Substitutions in a nanobody against a polyketide cyclase

The target is a polyketide cyclase from Vibrionaceae.

Target sequence: MKKMIASAVLGCMMFAGAATAEQLTLEEGQAIVKPFYDLFSLQDTEAQARANMSPDWQSYYSNTSYKNLDDTMKAVVGAFPKMVPDMKWTQDDISVTTENEVVVRGTLTGTPAGDTFFGQPVNGKPFSVMTLDIHTIEDGKVVKTYHIEDWFRGLGQMRPDAK

Starting nanobody, numbered sequentially along its chain: EVQLLESGGGLVQPGGSLRLSCAASGRIDEPLYLAWFRQAPGKERELVSEISIYGDIYYADSVKGRFTISRDNSKNTLYLQMNSLKPEDTAVYYCNALKIYFLDADFYWGQGTLVTVSS

Predicted complex (target, then binder):
Amino acid sequence: MKKMIASAVLGCMMFAGAATAEQLTLEEGQAIVKPFYDLFSLQDTEAQARANMSPDWQSYYSNTSYKNLDDTMKAVVGAFPKMVPDMKWTQDDISVTTENEVVVRGTLTGTPAGDTFFGQPVNGKPFSVMTLDIHTIEDGKVVKTYHIEDWFRGLGQMRPDAK
Amino acid sequence: EVQLLESGGGLVQPGGSLRLSCAASGRIDEPLYLAWFRQAPGKERELVSEISIYGDIYYADSVKGRFTISRDNSKNTLYLQMNSLKPEDTAVYYCNALKIYFLDADFYWGQGTLVTVSS
């Protein structure tokens, strides 16, 4: 049985940081984040994804700025699938750090349905961009995620004058 | 929220030059692309040039070699230096700021500045 980052059995030991916390396994990390990523291949997994996230989850889109869980899900489940109805995400790598962070690298593909994407004119071609996420896990839940997607490359792929 | 105000448009003869400015207010530092669009009468708004927060630059083929985009982060100001102007460059020029979140975005537009190139 994996034991407990927040365990109070020896209260003083928790002050030593993660030294007494059980290391998250790769299988556990994968299971925690999988329902979230299934949303990006248009699976109906919002309830499962939310169950694996802290109510106070911080979804960082930069080093300093974030959105909350509800706003992030509105984009992921609501708005973005309408803009990119064929979107698909593929996992390229996953690892777990000694600080119980789940690091996921993947590829997001899709074709914008409209004449614009993020307000930019598009050429009807699909994008393919690298994604990288770092999820911090506490008590089996994602409490914080840093995201990056290579939208400079993706927007370049879709410009009207792109080769 | 970012507010954008363009200036520097006007009437110029073919072959002439103009420099457009776009003053930004509020926070524009992440994640932000800055761009110039233009709209000629009866035409769709088109991307002219874009500069990223990392300094990567794009130019539409129709302006490449003639126009130069730049920014001054200390003044929150975007510039477009337009040289060798042609009648087909006549348009309302718009400053645009794009803020990207996780799978979401906000767009901020200025009111536009008119550039007229005629003899």

The structures and binding effects here are all model predictions, so experiments might show something different.

1. What happens with Asp56Arg, in the binder's CDR2? Result: This mutant is predicted to diminish binding sharply. Asp56 only grazes the target's Phe152, and with arginine there the complex cannot be placed reliably. A long, positive side chain may be poorly tolerated here. The starting design is kept.

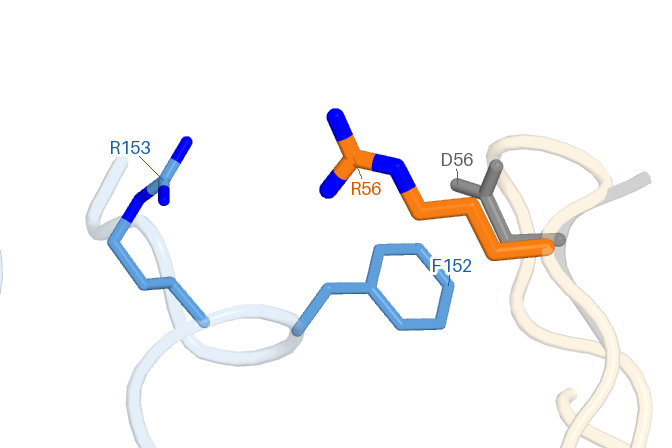
Asp56Arg overlaid on the earlier pose near target Phe152 and Arg153, with the old side chain gray, the new one orange and target residues blue. In every panel, a dashed line is a polar contact in that particular model; the text follows the consensus of the predictions, so the two can differ.

2. How does Phe102Met, in CDR3, fare? Result: It is predicted to diminish binding. Phe102 nestles among the target's Phe36, Phe40, Thr72, Val76, His147 and Glu149, while the mutant's position is uncertain. Methionine is also hydrophobic, but this pocket probably prefers a broad, rigid ring.

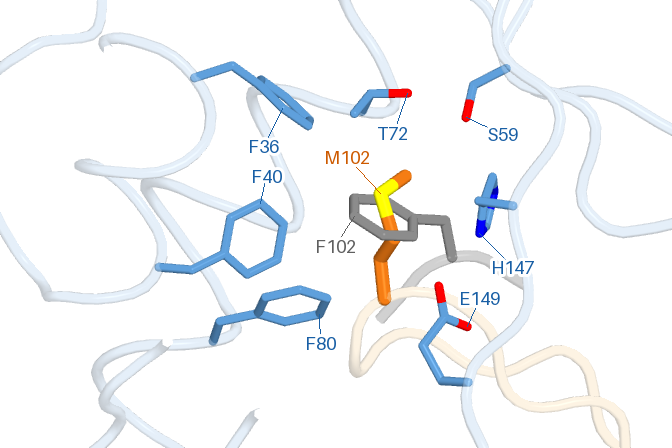
Phe102Met among target Phe36, Phe40, Thr72, His147 and Glu149.

3. What does Glu30Thr do in CDR1? Result: The substitution is predicted to diminish binding greatly. Glu30 merely brushes the target's Ser65, too slight a contact to explain why the mutant has no dependable binding mode.

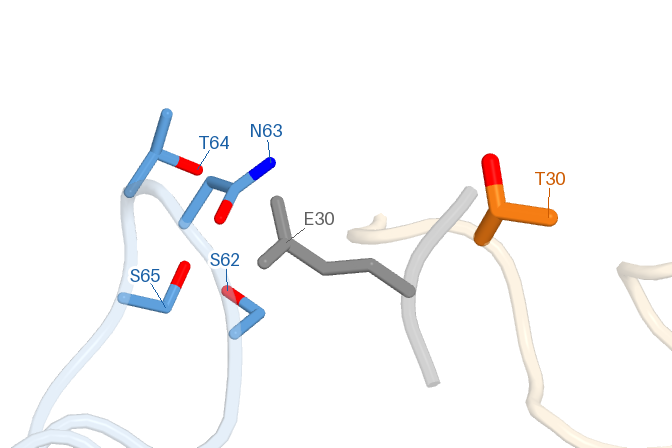
Glu30Thr overlaid on the earlier pose, near target Ser62 to Ser65.

4. And Glu30Gly, at the same position? Result: This too is predicted to diminish binding greatly, again leaving the arrangement uncertain. Both replacements remove a negative charge, so the glutamate may matter through electrostatics or loop shape more than through touching the target's Ser65.

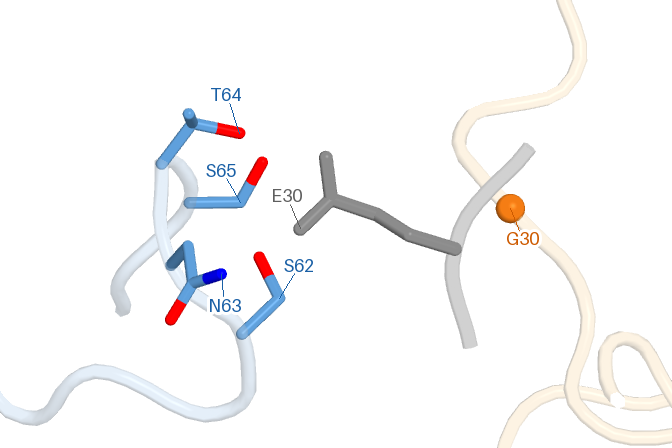
Glu30Gly overlaid on the earlier pose, near target Ser62 to Ser65.

5. What follows from Tyr54Trp/Asn96Gln, in CDR2 and CDR3? Result: The pair is predicted to diminish binding severely. Tyr54 rests against the target's Phe152 and Asn96 lightly meets its Gln120, but the mutant yields no trustworthy complex. Both side chains grow, so crowding is plausible, though neither can be blamed alone.

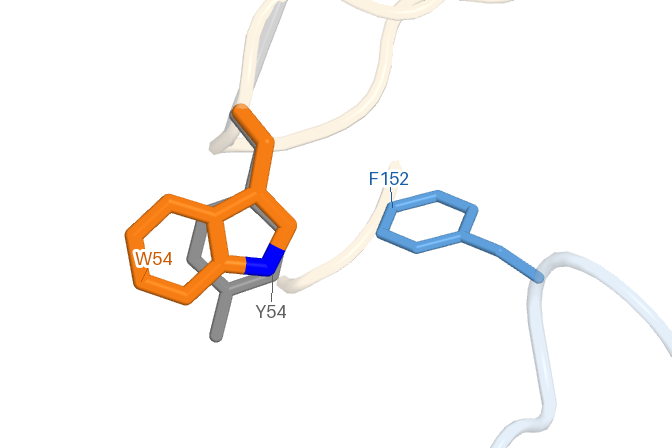
Tyr54Trp overlaid on the earlier pose, beside target Phe152.

6. What is the effect of Phe107Ser, in CDR3? Result: It is predicted to boost binding. Phe107 lies against the target's Phe118 and Gly119, whereas serine only skims that loop. Elsewhere, binder Asn96 gains a hydrogen bond to target Gln120 and binder Leu47 reaches target Arg159, although contacts with target Leu155 and Phe118 are lost. A smaller, polar residue may let the binder settle more favorably. This becomes the best design so far.

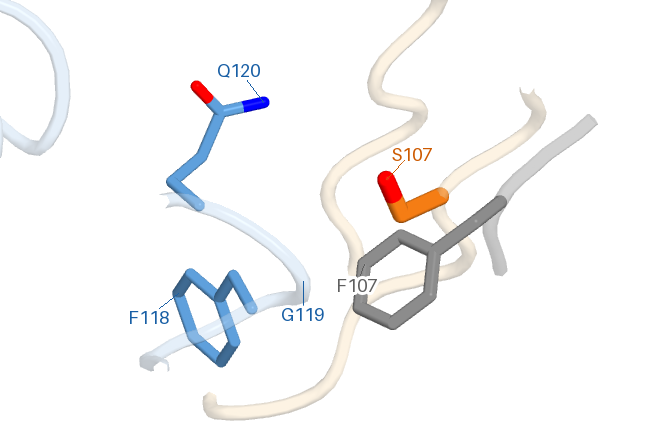
Phe107Ser beside target Phe118, Gly119 and Gln120.

7. How does Tyr33Ala, in CDR1, compare with that design? Result: Predicted binding is essentially unchanged. Alanine gives up most of the ring's contact with the target's Phe152, but binder Leu32 now meets target Trp151 and Phe152, and binder Ile100 regains target Phe118, perhaps compensating. Tyr33 stays.

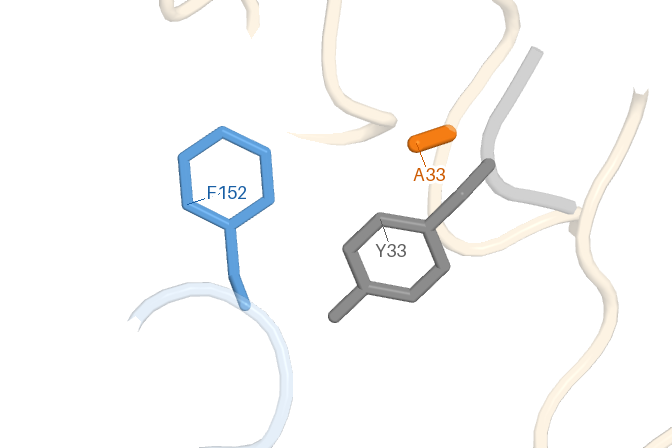
Tyr33Ala beside target Phe152.

8. What about Ser107Asn, in CDR3? Result: The mutant is predicted to leave binding about the same. Asparagine hydrogen-bonds to the backbone of the target's Phe118 and Gly119, which serine only skims. Such bonds may simply replace ones made with water. Ser107 is kept.

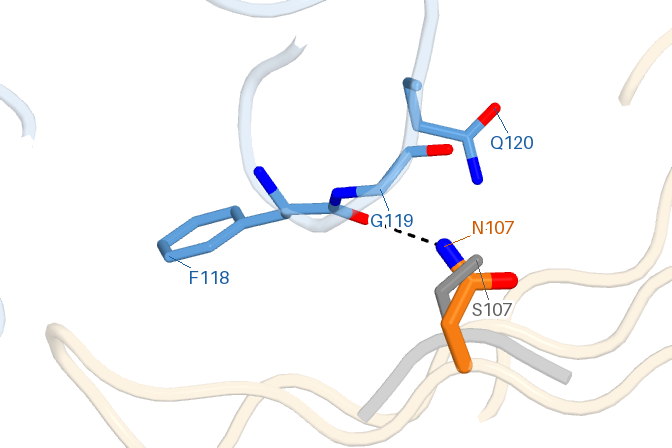
Ser107Asn beside target Phe118, Gly119 and Gln120.

9. What comes of Tyr33Phe/Tyr58Arg, in CDR1 and CDR2? Result: Together they are predicted to boost binding. Phe33 keeps tyrosine's contact with the target's Phe152 and adds its Gln120 and Leu155. Position 58 trades a hydrogen bond to target Asp161 for one to the Phe152 backbone, and leans on that residue despite the like charge of target Arg159 nearby. Binder Leu32 also reaches target Trp151 and Phe152. Fuller coverage of this hydrophobic patch may explain the gain, but neither substitution can be credited alone. Both carry forward into the best design so far.

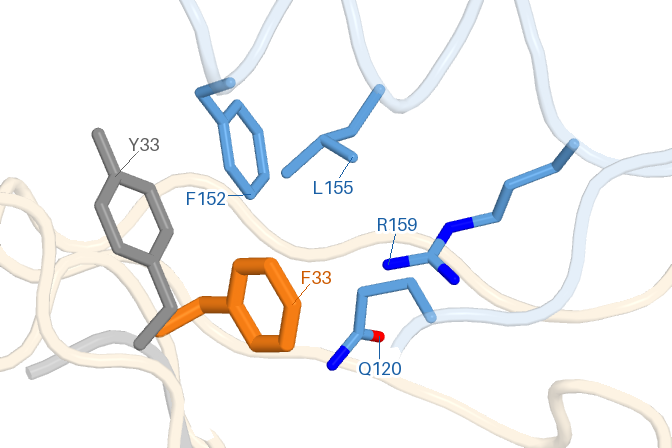
Tyr33Phe near target Gln120, Phe152, Leu155 and Arg159.

10. How does Asp56Val, in CDR2, turn out? Result: Little change in binding is predicted. Valine loses aspartate's faint contact with the target's Phe152, while binder Tyr54 moves against that ring. The negative charge appears dispensable, suggesting that arginine's bulk or positive charge was the earlier difficulty. Asp56 remains.

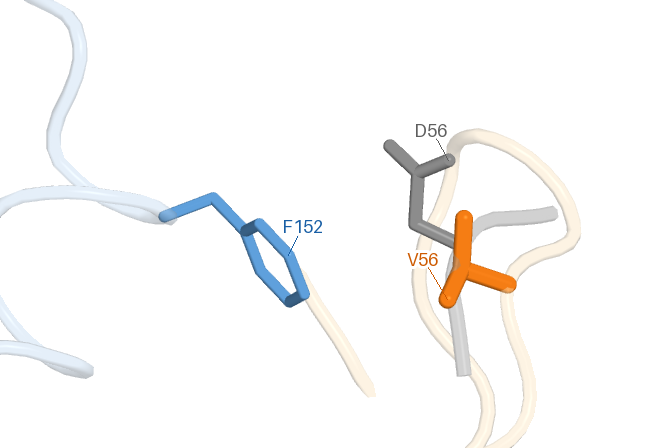
Asp56Val near target Phe152.

11. What happens with Tyr101Leu/Phe102Leu, both in CDR3? Result: This mutant is predicted to diminish binding. Leu101 still meets the target's Tyr61 and Lys67. Leu102 keeps target Phe40 and His147 and forms a backbone hydrogen bond to Trp151, but loses Phe36, Thr72, Val76 and Glu149. An underfilled pocket is the likely cause, although the pairing prevents certainty.

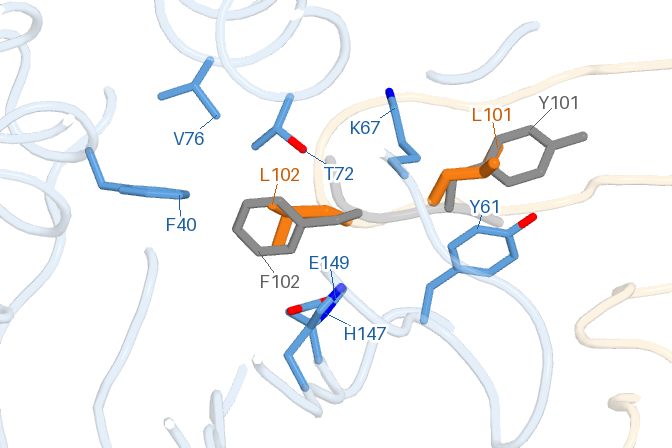
Tyr101Leu/Phe102Leu near target Phe40, Tyr61, Lys67 and His147.

12. What does Asp104Lys do in CDR3? Result: It is predicted to diminish binding sharply. In the best design so far, Asp104 forms a salt bridge with the target's Lys67. Lysine makes only glancing contact there, and binder Tyr101 loses Lys67 as well. An attraction has probably become a repulsion.

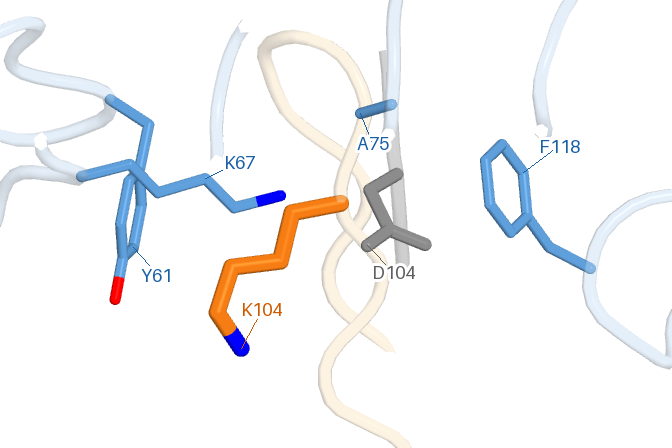
Asp104Lys near target Tyr61, Lys67, Ala75 and Phe118.

13. How does Leu98Glu, in CDR3, fare? Result: The change is predicted to diminish binding greatly. Leu98 sits against the target's Phe118 and Gln120, and the mutant cannot be positioned with confidence. Burying a carboxylate beside an aromatic ring is likely to be costly.

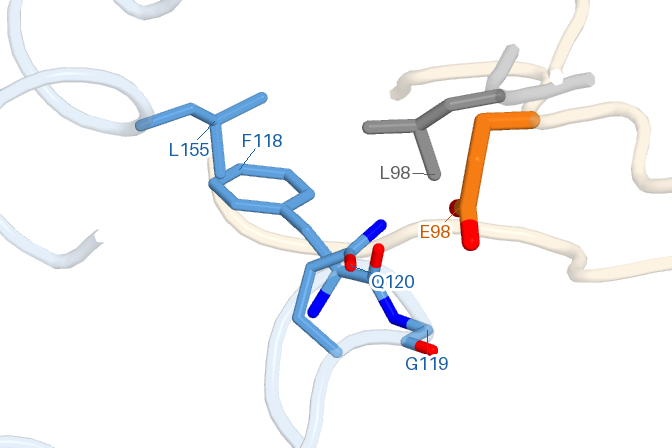
Leu98Glu near target Phe118, Gly119 and Gln120.

14. What is the effect of Asp104Phe, in CDR3? Result: It is predicted to diminish binding, though less than lysine there. The ring lies against the target's Lys67 and Ala75, and binder Phe102 gains backbone hydrogen bonds, but the salt bridge is gone. The order of aspartate, then a neutral residue, then lysine suggests that charge matters here.

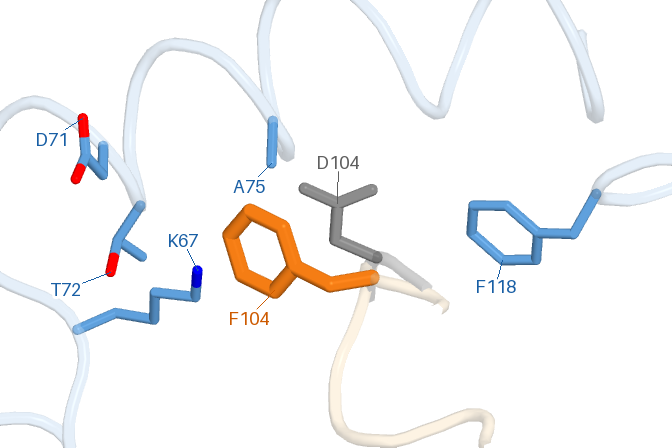
Asp104Phe near target Lys67, Asp71, Thr72 and Ala75.

15. What follows from Asp56Thr/Arg58Lys, both in CDR2? Result: Binding is predicted to stay much as it is. Threonine, like aspartate, grazes the target's Phe152. Lysine loses arginine's hydrogen bond and packing with that residue, while binder Tyr54 gains contact with it, possibly offsetting the loss. Neither substitution is kept.

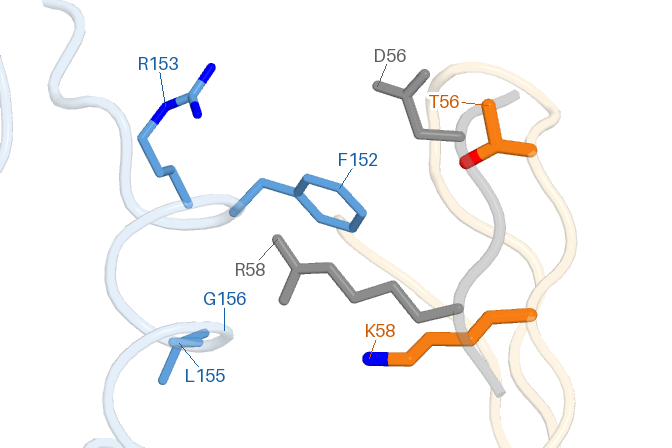
Asp56Thr/Arg58Lys near target Phe152, Arg153, Leu155 and Gly156.

16. What about Ser52Val/Phe102Leu, in CDR2 and CDR3? Result: The combination is predicted to diminish binding. Valine preserves serine's contact with the target's Phe152, while Leu102 again lets go of target Phe36, Thr72, Val76 and Glu149. Valine's share is unknown, but every mutant lacking Phe102 fares worse, which points to the missing ring.

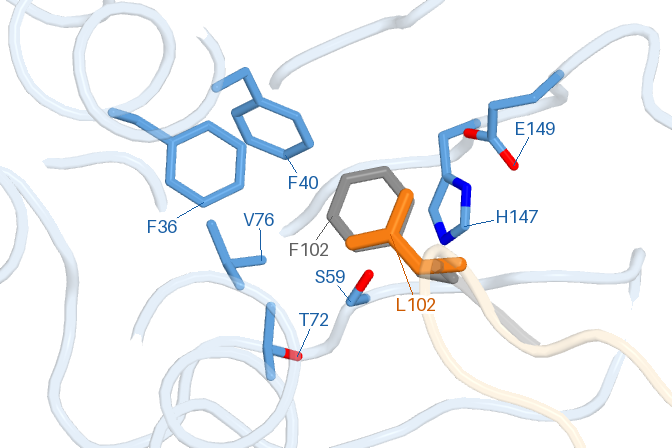
Phe102Leu among target Phe36, Phe40, Thr72, Val76, His147 and Glu149.

17. How does Leu103Pro, in CDR3, turn out? Result: No clear change in binding is predicted. Leucine touches the target's Phe40 and Phe80, whereas proline touches its Ala75, Val76 and Phe80. One set of nonpolar contacts seems to stand in for another. Leu103 is retained.

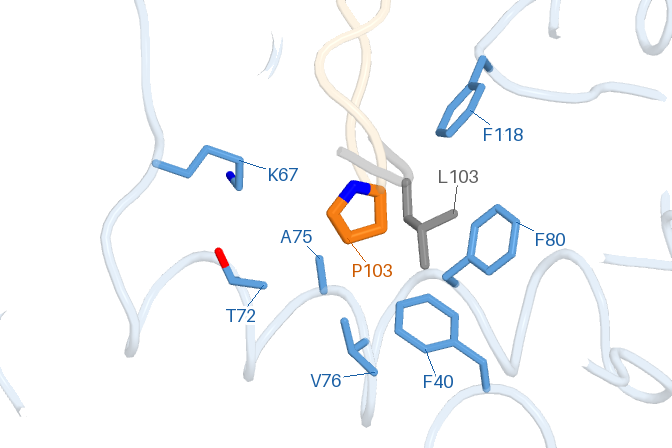
Leu103Pro near target Phe40, Ala75, Val76 and Phe80.

18. What does Tyr54Glu do in CDR2? Result: This mutant is predicted to boost binding. Tyr54 only brushes the target's Ile148, and glutamate makes no lasting contact, so the gain is probably indirect. Binder Phe33 gains target Trp151, binder Phe37 takes over its contact with target Gln120, and binder Arg58 reaches target Gly156, while binder Leu32 withdraws. The substitution is kept.

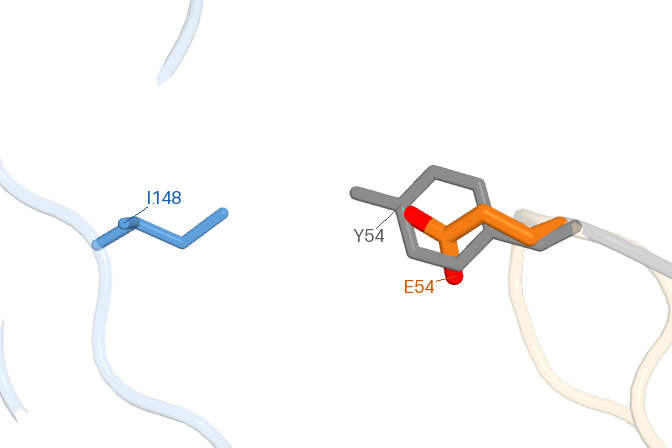
Tyr54Glu near target Ile148.

The best design overall is Tyr33Phe/Tyr54Glu/Tyr58Arg/Phe107Ser. It is predicted to bind far better than the start, and its interface is modelled with confidence.

Final sequence: EVQLLESGGGLVQPGGSLRLSCAASGRIDEPLFLAWFRQAPGKERELVSEISIEGDIRYADSVKGRFTISRDNSKNTLYLQMNSLKPEDTAVYYCNALKIYFLDADSYWGQGTLVTVSS

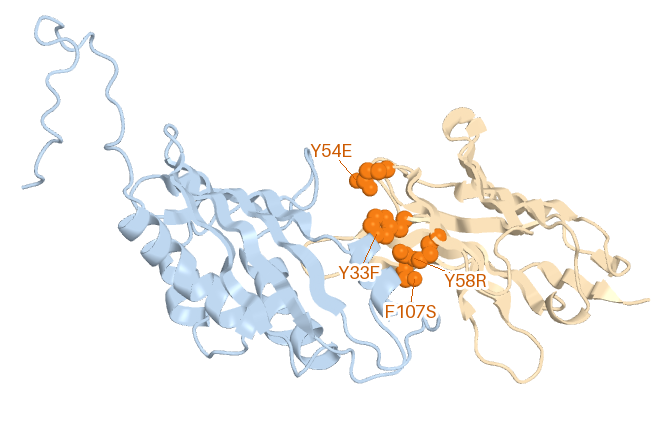
The whole final complex, with the target pale blue, the binder pale orange and the side chains that differ from the start as orange spheres.

For this target, the predictions favor an aromatic anchor at binder position 102, filling the pocket lined by target Phe36, Phe40, Thr72, Val76, His147 and Glu149. Beside it, position 103 accepts leucine or proline. The target's Phe118 loop suits a hydrophobic residue at binder position 98 and a small polar one at 107. The patch around target Phe152 is covered by binder Phe33 and Arg58, favored as a pair, while binder Glu50 forms a salt bridge with target Arg159.

The predictions also favor acidic residues at binder positions 30, 54 and 104. Direct contacts do not explain the first two, and the salt bridge from Asp104 to target Lys67 appears in an intermediate design but not in the final one. They argue against replacing Phe102 with an aliphatic residue, putting glutamate at 98, placing a positive charge at 56 or 104, and enlarging 54 and 96 together.